# Side-chain substitutions in a minibinder against a GNAT acetyltransferase

The target was an acetyltransferase (GNAT) domain-containing protein from Alphaproteobacteria.

Target sequence: MAEYPLVTGHAAWVALATPPPGIAFAREEGRLDPAEYTALVRASGLVRPVDDAARMAAMVAGSNLIVTARDATGRLLGAARSFTDFAYGCYLSDLCVDPAGQGQGIGRALIAETKRILGPGCMLLLLSAPDPMTWYPKLGMERVANGFIIRRDG

Starting binder sequence: MTIEELREELKEKARELKERGLKNVKLDIKNPKVPTLRFDDAEGGSVFVGAKRDSPEQLEFMIRVAKKALK

Predicted complex (target, then binder):
Amino acid sequence: MAEYPLVTGHAAWVALATPPPGIAFAREEGRLDPAEYTALVRASGLVRPVDDAARMAAMVAGSNLIVTARDATGRLLGAARSFTDFAYGCYLSDLCVDPAGQGQGIGRALIAETKRILGPGCMLLLLSAPDPMTWYPKLGMERVANGFIIRRDG
Amino acid sequence: MTIEELREELKEKARELKERGLKNVKLDIKNPKVPTLRFDDAEGGSVFVGAKRDSPEQLEFMIRVAKKALK
Repeated sequence: MAEYPLVTGHAAWVALATPPPGIAFAREEGRLDPAEYTALVRASGLVRPVDDAARMAAMVAGSNLIVTARDATGRLLGAARSFTDFAYGCYLSDLCVDPAGQGQGIGRALIAETKRILGPGCMLLLLSAPDPMTWYPKLGMERVANGFIIRRDG
Repeated sequence: MTIEELREELKEKARELKERGLKNVKLDIKNPKVPTLRFDDAEGGSVFVGAKRDSPEQLEFMIRVAKKALK
């Protein structure tokens, strides 16, 4: 298994936060349309309850940090939807990139921008789906062995 | 507009954002591979936009992002 260098320290992650050319990052928690978000999640292939509009709306409304990536036409090409206290911990629940925006580094830059907003004292934690398990180490994220879960039923 | 005219317009928009009281305004267009504009909007959010340095269309996009915040 290939080892990839870790990106350690807040400043190193801040340096990675630059949006790709032609992309604007913005915080949209509290003002993101759940239908627009659901369309992004569906297009991205991330497995979420996209056919349950009330649950998707609850997920959007309940997240206190959502960083979006939009192109010049305003099209939503990516989002990082997180839960945080802005003081110690952040769980990044959804990282989504529309296929039209893939290959530009939007996903990596969204992670870095989320970490920049959180500040140096706030960890950024996520659980990977099986397919991207190798992608996060390539970005410089540390794999941890001390997670525990009570699974949801759907 | 030429690239140089767009850069001057961006400098003016960055000044206007600062004069409007938006925080953490930073325009980096001198010699970066990716010109950027960053600022915190009046609602406490963060905005961060990048452009190709020789693309009038993308520099115009960056100007539009600033104009939206000034409305």

All structures and binding effects described here were computed, and they would need to be confirmed by experiment.

## The second helix and the pairing strand

The first variant changed the binder from R to G at position 38 and from F to E at position 61. Binder R38, on the second strand, had rested against target R116 despite their like charges, while F61, on the second helix, had covered target G22, I23, A24, D71 and A72. This variant was predicted to bind far worse than the starting design, which remained the current lead. It could not be placed reliably on the target. Burying a carboxylate in place of a phenyl ring, or loosening a strand with glycine, could each have been responsible.

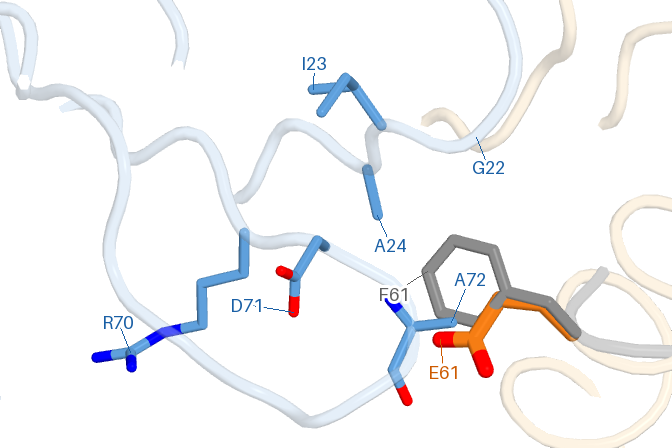
F to E at position 61, overlaid on the earlier design's pose near target G22, I23, A24, D71 and A72, with the old side chain gray, the new one orange and target residues blue. In every panel, a dashed line is a polar contact in that particular model; only those that persist from model to model count as bonds in the text.

On the binder's third strand, G to Y at position 45 was combined with S to A at position 46. The glycine had only grazed target R27, whereas the serine had lain against it and shared a backbone hydrogen bond. Carrying these substitutions, the design was expected to be a far stronger binder, and it became the current lead. Binder Y45 spread across target R27, E28 and R31 and hydrogen-bonded to the backbone of target E29. A46 preserved the serine's contacts, and binder F48 gained contact with target E113. The tyrosine's added surface was the likeliest cause, although the alanine may have contributed.

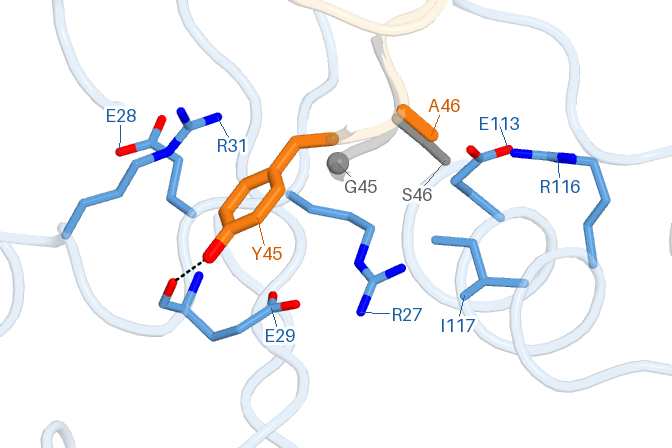
G to Y at position 45 and S to A at position 46, with target R27, E28, E29 and R31.

The same strand next received A to L at position 46 and F to S at position 48. The alanine had contacted target R27, and the phenylalanine target A17, T18, P19, F25 and E113. Introducing the pair sharply lowered the predicted affinity. Both positions kept their backbone hydrogen bonds but lost their packing, and S48 formed a hydrogen bond to target E113. This polar contact apparently could not replace the lost nonpolar surface.

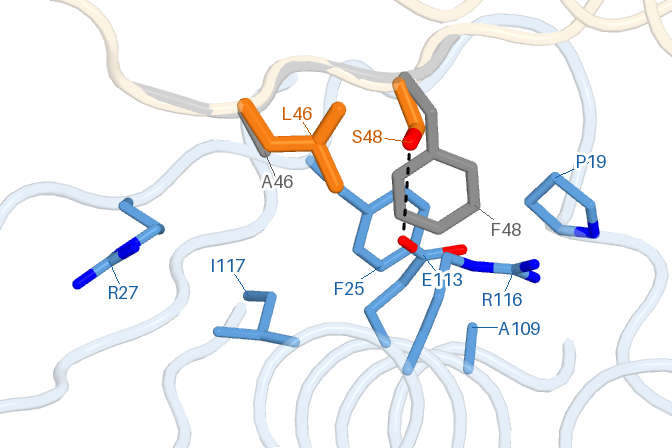
A to L at position 46 and F to S at position 48, with target P19, F25, R27 and E113.

## Contacts with the target's loops

V to S at position 34 was paired with D to E at position 41. Binder V34, in a loop, had touched target P21, and D41, on the second strand, had formed a salt bridge with target R31. In the model, this variant bound far worse than the current lead. No dependable complex emerged, so a lost hydrophobic contact and an overlong acidic side chain both remained possible causes.

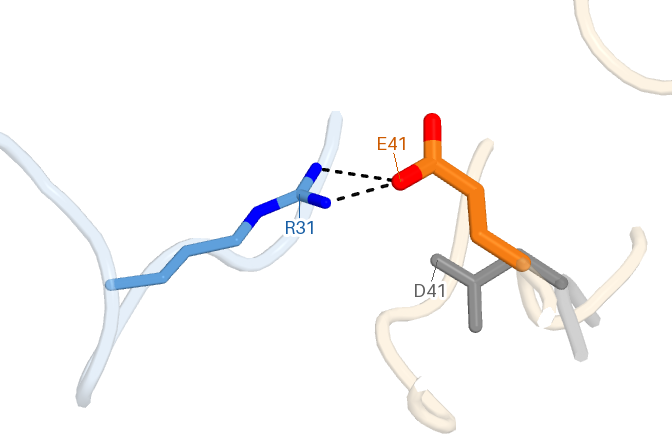
D to E at position 41, beside target R31.

Another variant combined L to I at position 10 with G to T at position 50. Binder L10, in the first helix, had made no lasting target contact, while G50, on the third strand, had shared a backbone hydrogen bond with target G22. With both substitutions, the design was predicted to be a stronger binder and became the current lead. T50 kept that bond and added packing against target P21, while I10 stayed off the interface. Threonine's branched side chain suits a strand and may have steadied this one, though an internal effect of the isoleucine could not be excluded.

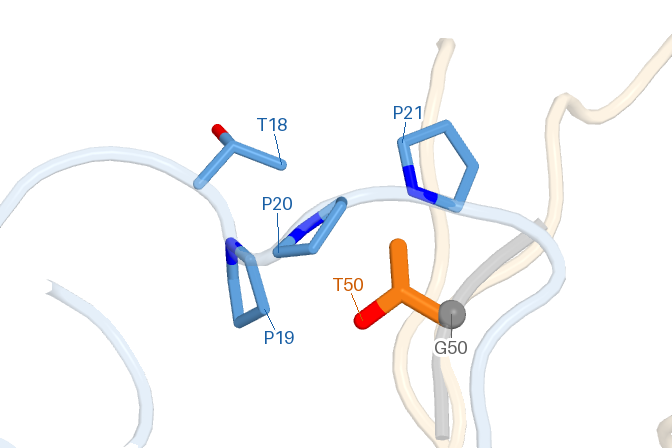
G to T at position 50, with target T18, P19, P20 and P21.

The binder's loops then received V to I at position 34 and E to H at position 43. In the current lead, the valine rested on target T18 and the glutamate formed a salt bridge with target R31. Introducing these substitutions lowered the computed affinity. I34 only brushed target T18 and P21, and H43 hardly reached target R31. A largely neutral histidine was probably a poor partner for arginine, and the bulkier isoleucine may also have fitted less well.

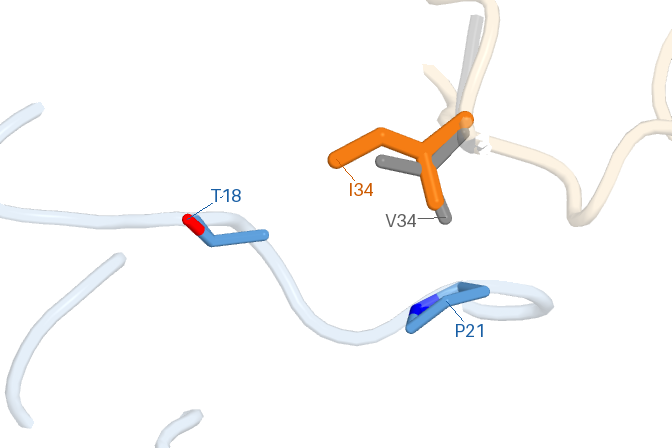
V to I at position 34, with target T18 and P21.

## The third strand and its neighbours

F to T at position 48 was made together with T to G at position 50. Binder F48 had lain against target P19, F25 and E113, and T50 against target P21. The resulting variant was predicted to bind far worse. T48 still touched target P19 and hydrogen-bonded to target E113, but the packing on target F25 and P21 disappeared. Since both backbone hydrogen bonds survived, the loss probably arose in the side chains.

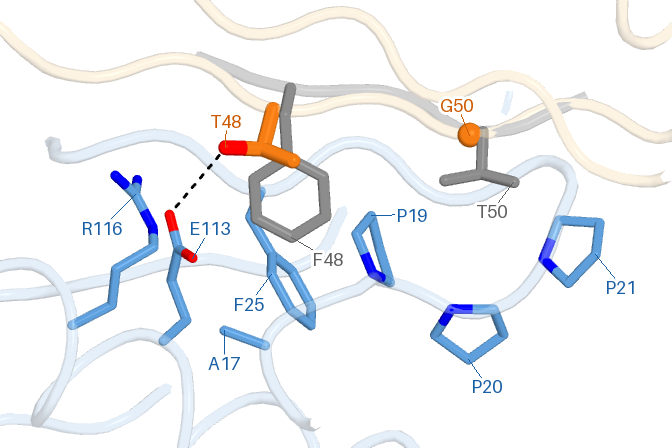
F to T at position 48 and T to G at position 50, with target P19, P21, F25 and E113.

F to T at position 48 was also combined with E to D at position 43, altering both the ring that lay on target P19, F25 and E113 and an acid paired with target R31. Carrying this combination, the design was expected to be a much weaker binder than the current lead. D43 maintained the salt bridge, whereas T48 packed only against target P19. Removal of the aromatic ring was again the likeliest explanation.

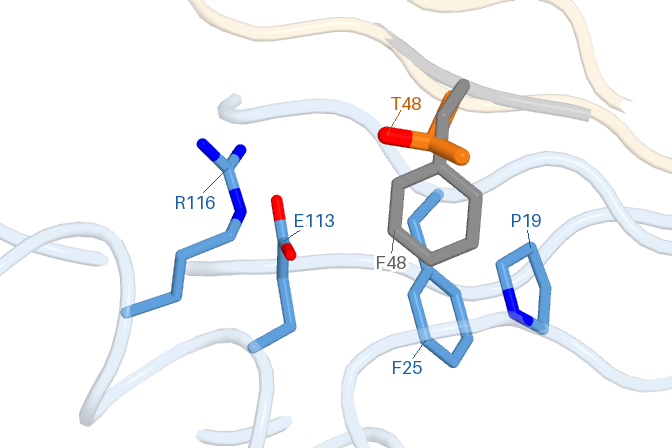
F to T at position 48, with target P19, F25, E113 and R116.

Next came Y to I at position 45 and K to H at position 52. The tyrosine had covered target R27, E28, E29 and R31, and the lysine, in a binder loop, had touched target P21. Introducing the two greatly reduced the modelled affinity. The binder's position became uncertain, leaving no contacts to interpret, but isoleucine plausibly lacked the reach and hydrogen-bonding hydroxyl of tyrosine.

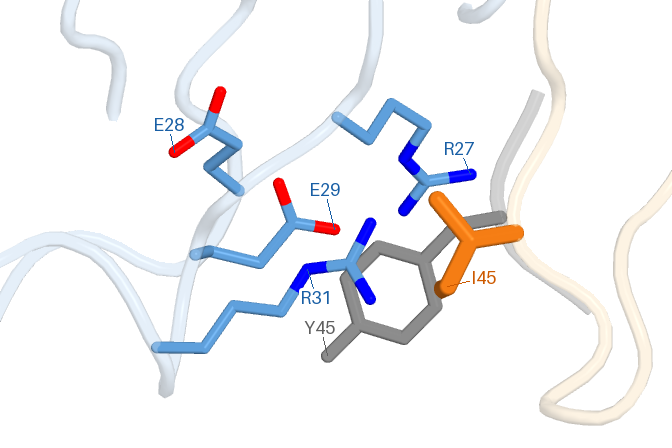
Y to I at position 45, with target R27, E28, E29 and R31.

K to P at position 52 was accompanied by Q to E at position 58. Both original residues had contacted target P21, and the glutamine, on the second helix, had also met target G22. According to the prediction, this variant bound far worse. No trustworthy arrangement of the complex was found. Proline may have distorted the binder's loop, or glutamate may have brought an unpaired charge against an uncharged part of the target.

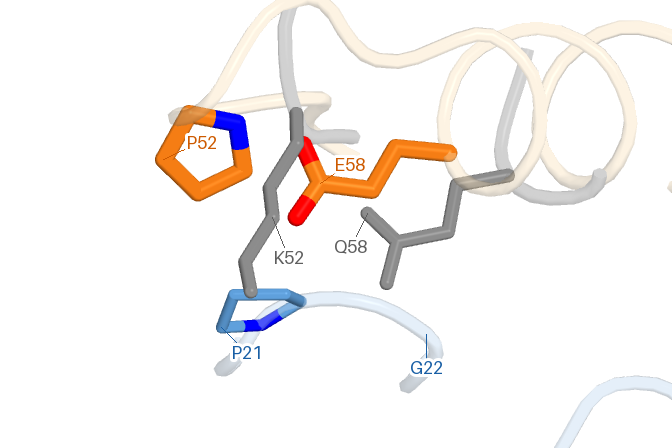
K to P at position 52 and Q to E at position 58, with target P21 and G22.

A further variant joined F to Y at position 48 with Q to N at position 58. The phenylalanine had sat among target P19, F25 and E113, and the glutamine against target P21 and G22. So substituted, the design was predicted to be a far weaker binder. It had no well-defined placement on the target. The site may have lacked room for an added hydroxyl, or asparagine may have been too short or less suited to the helix.

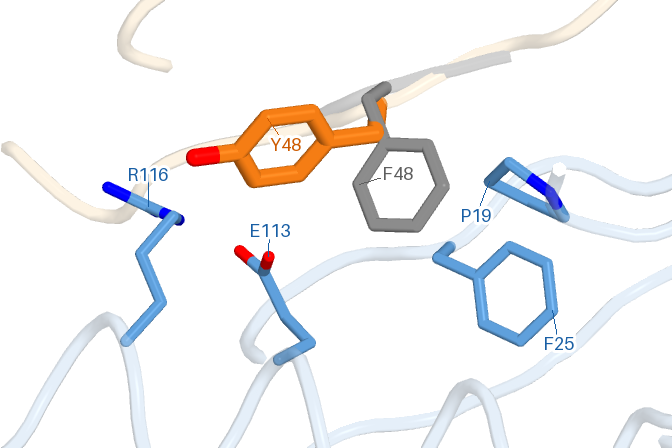
F to Y at position 48, overlaid on the earlier design's pose near target P19, F25, E113 and R116.

D to S at position 41 was tested with A to G at position 46. The aspartate had paired with target R31, and the alanine had rested on target R27. Introducing both markedly lowered the expected affinity. S41 made no persistent contact, G46 retained only its backbone hydrogen bond, and binder E43 also lost its salt bridge to target R31. Less negative charge and a more flexible strand probably loosened this whole region.

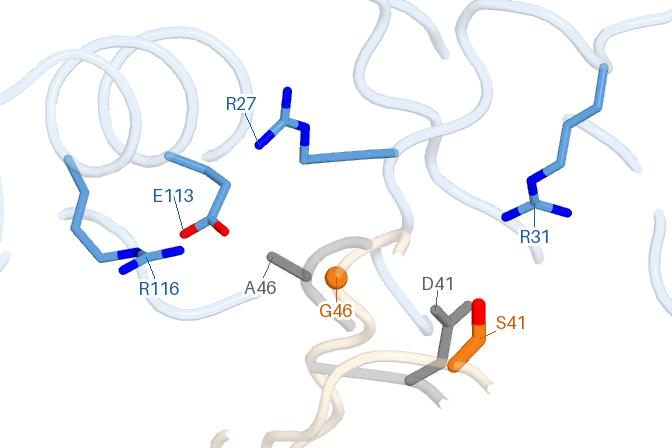
D to S at position 41 and A to G at position 46, with target R27 and R31.

A to P at position 46 was then combined with F to A at position 61. Binder A46 had shared a backbone hydrogen bond with target R27, and F61 had covered target G22 to A24, D71 and A72. This variant was computed to bind far worse than the current lead. Its contacts could not be established, but proline lacks the amide hydrogen used in strand pairing, and alanine offers little of phenylalanine's surface, so either might have sufficed.

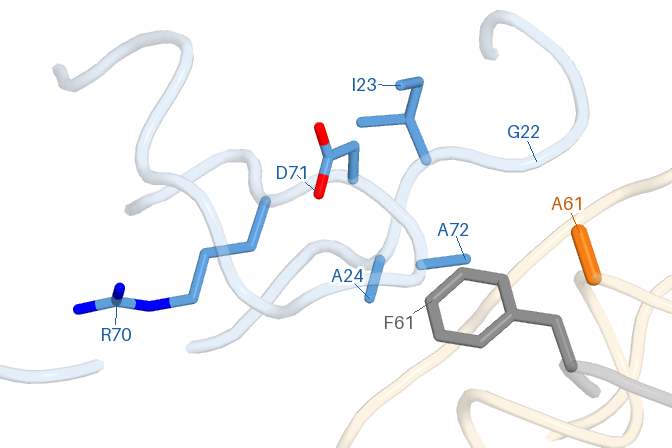
F to A at position 61, with target G22, I23, A24, D71 and A72.

The third strand also received Y to E at position 45 and T to S at position 50. The tyrosine had spanned target R27 to E29 and R31, while the threonine had touched target P21. Carrying these substitutions, the design was expected to be a much weaker binder. No reliable binding mode was obtained. Glutamate removed the ring and may have been repelled by target E28 and E29, while serine lacked threonine's methyl group.

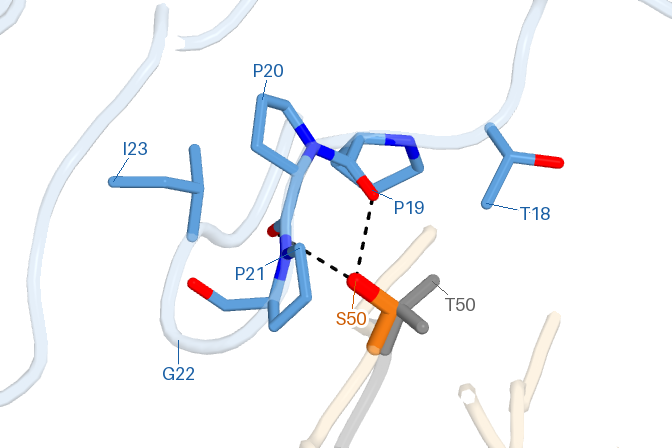
T to S at position 50, beside target T18 to I23.

## Charged contacts and the interface rim

In the binder's loops, E to D at position 43 was paired with S to N at position 55. The glutamate had formed a salt bridge with target R31, and the serine had no regular partner on the target. Introducing this pair raised the predicted affinity, and the variant became the current lead. D43 kept the salt bridge and N55 made no lasting contact, so the contacts did not explain the gain. Aspartate and asparagine both suit turns, and either may have favoured the bound loop shape.

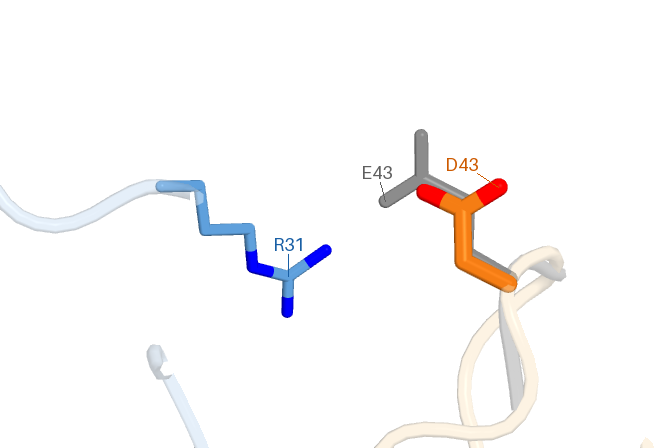
E to D at position 43, beside target R31.

R to K at position 38 was made alongside A to V at position 51. In the current lead, binder R38 formed a salt bridge with target E113 and lay against target R116, while A51, in a loop, grazed target P21. The variant was predicted to bind far worse. K38 held neither of the arginine's contacts, and V51 only skimmed target P21 and G22. Positive charge alone seemed insufficient, perhaps because a flat guanidinium group can stack on another arginine while pairing with an acid, although the valine may have shared the blame.

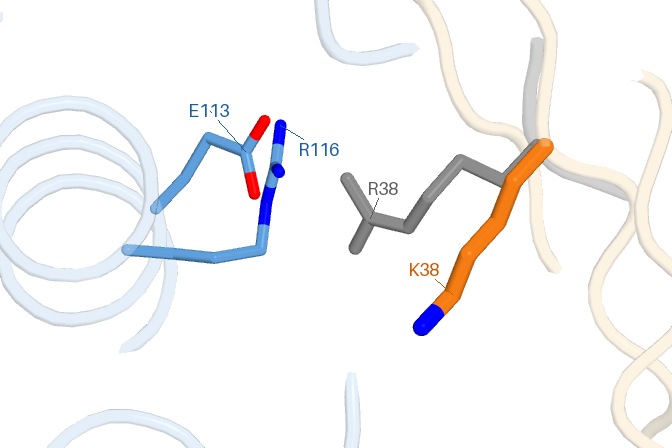
R to K at position 38, with target E113 and R116.

K to S at position 33 was combined with T to S at position 36. Binder K33, in a loop, had made no sustained contact, and T36, on the second strand, had lightly touched target P19. Carrying both serines, the design was modelled as a weaker binder than the current lead. Neither serine engaged the target. Binder F48 shifted from target F25 and E113 toward target A17 and T18, and T50 lost its packing on target P21. The effect was probably indirect, perhaps through weaker support from the second strand.

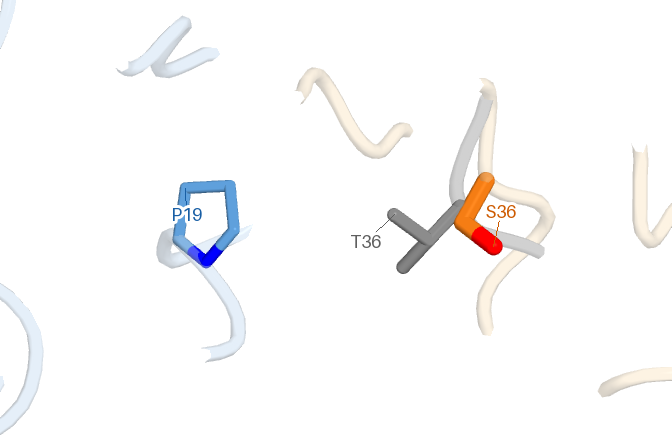
T to S at position 36, beside target P19.

## The interface as a whole

The best design carried L to I at position 10, E to D at position 43, G to Y at position 45, S to A at position 46, G to T at position 50 and S to N at position 55. It was predicted to bind far better than the starting design, through a confidently modelled interface.

Final binder sequence: MTIEELREEIKEKARELKERGLKNVKLDIKNPKVPTLRFDDADGYAVFVTAKRDNPEQLEFMIRVAKKALK

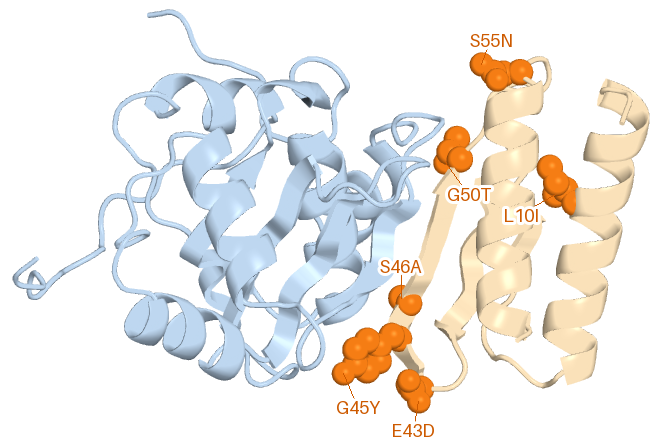
The final complex, with the target pale blue, the binder pale orange and side chains that differ from the start as orange spheres.

The predictions favoured a binder strand whose backbone at positions 46, 48 and 50 paired with target R27, F25 and G22. Along it they preferred tyrosine at 45 across target R27 to E29 and R31, a small alanine at 46, phenylalanine at 48 against target P19, F25 and E113, and threonine at 50 beside target P21. Around the strand, the favoured binder offered aspartates at 41 and 43 to target R31, arginine at 38 to target E113 and R116, and phenylalanine at 61 to the patch around target I23 and A72. It also retained V34, T36, K52 and Q58 near the target's proline-rich loop.

The predictions disfavoured variants that replaced the aromatic residues, put glycine or proline into the pairing strand, or removed an acid facing target R31. Even conservative exchanges, including tyrosine at 48, lysine at 38 and glutamate at 41, appeared in variants with much lower predicted affinity. Because substitutions always came in pairs, each preference at a single position remained an inference.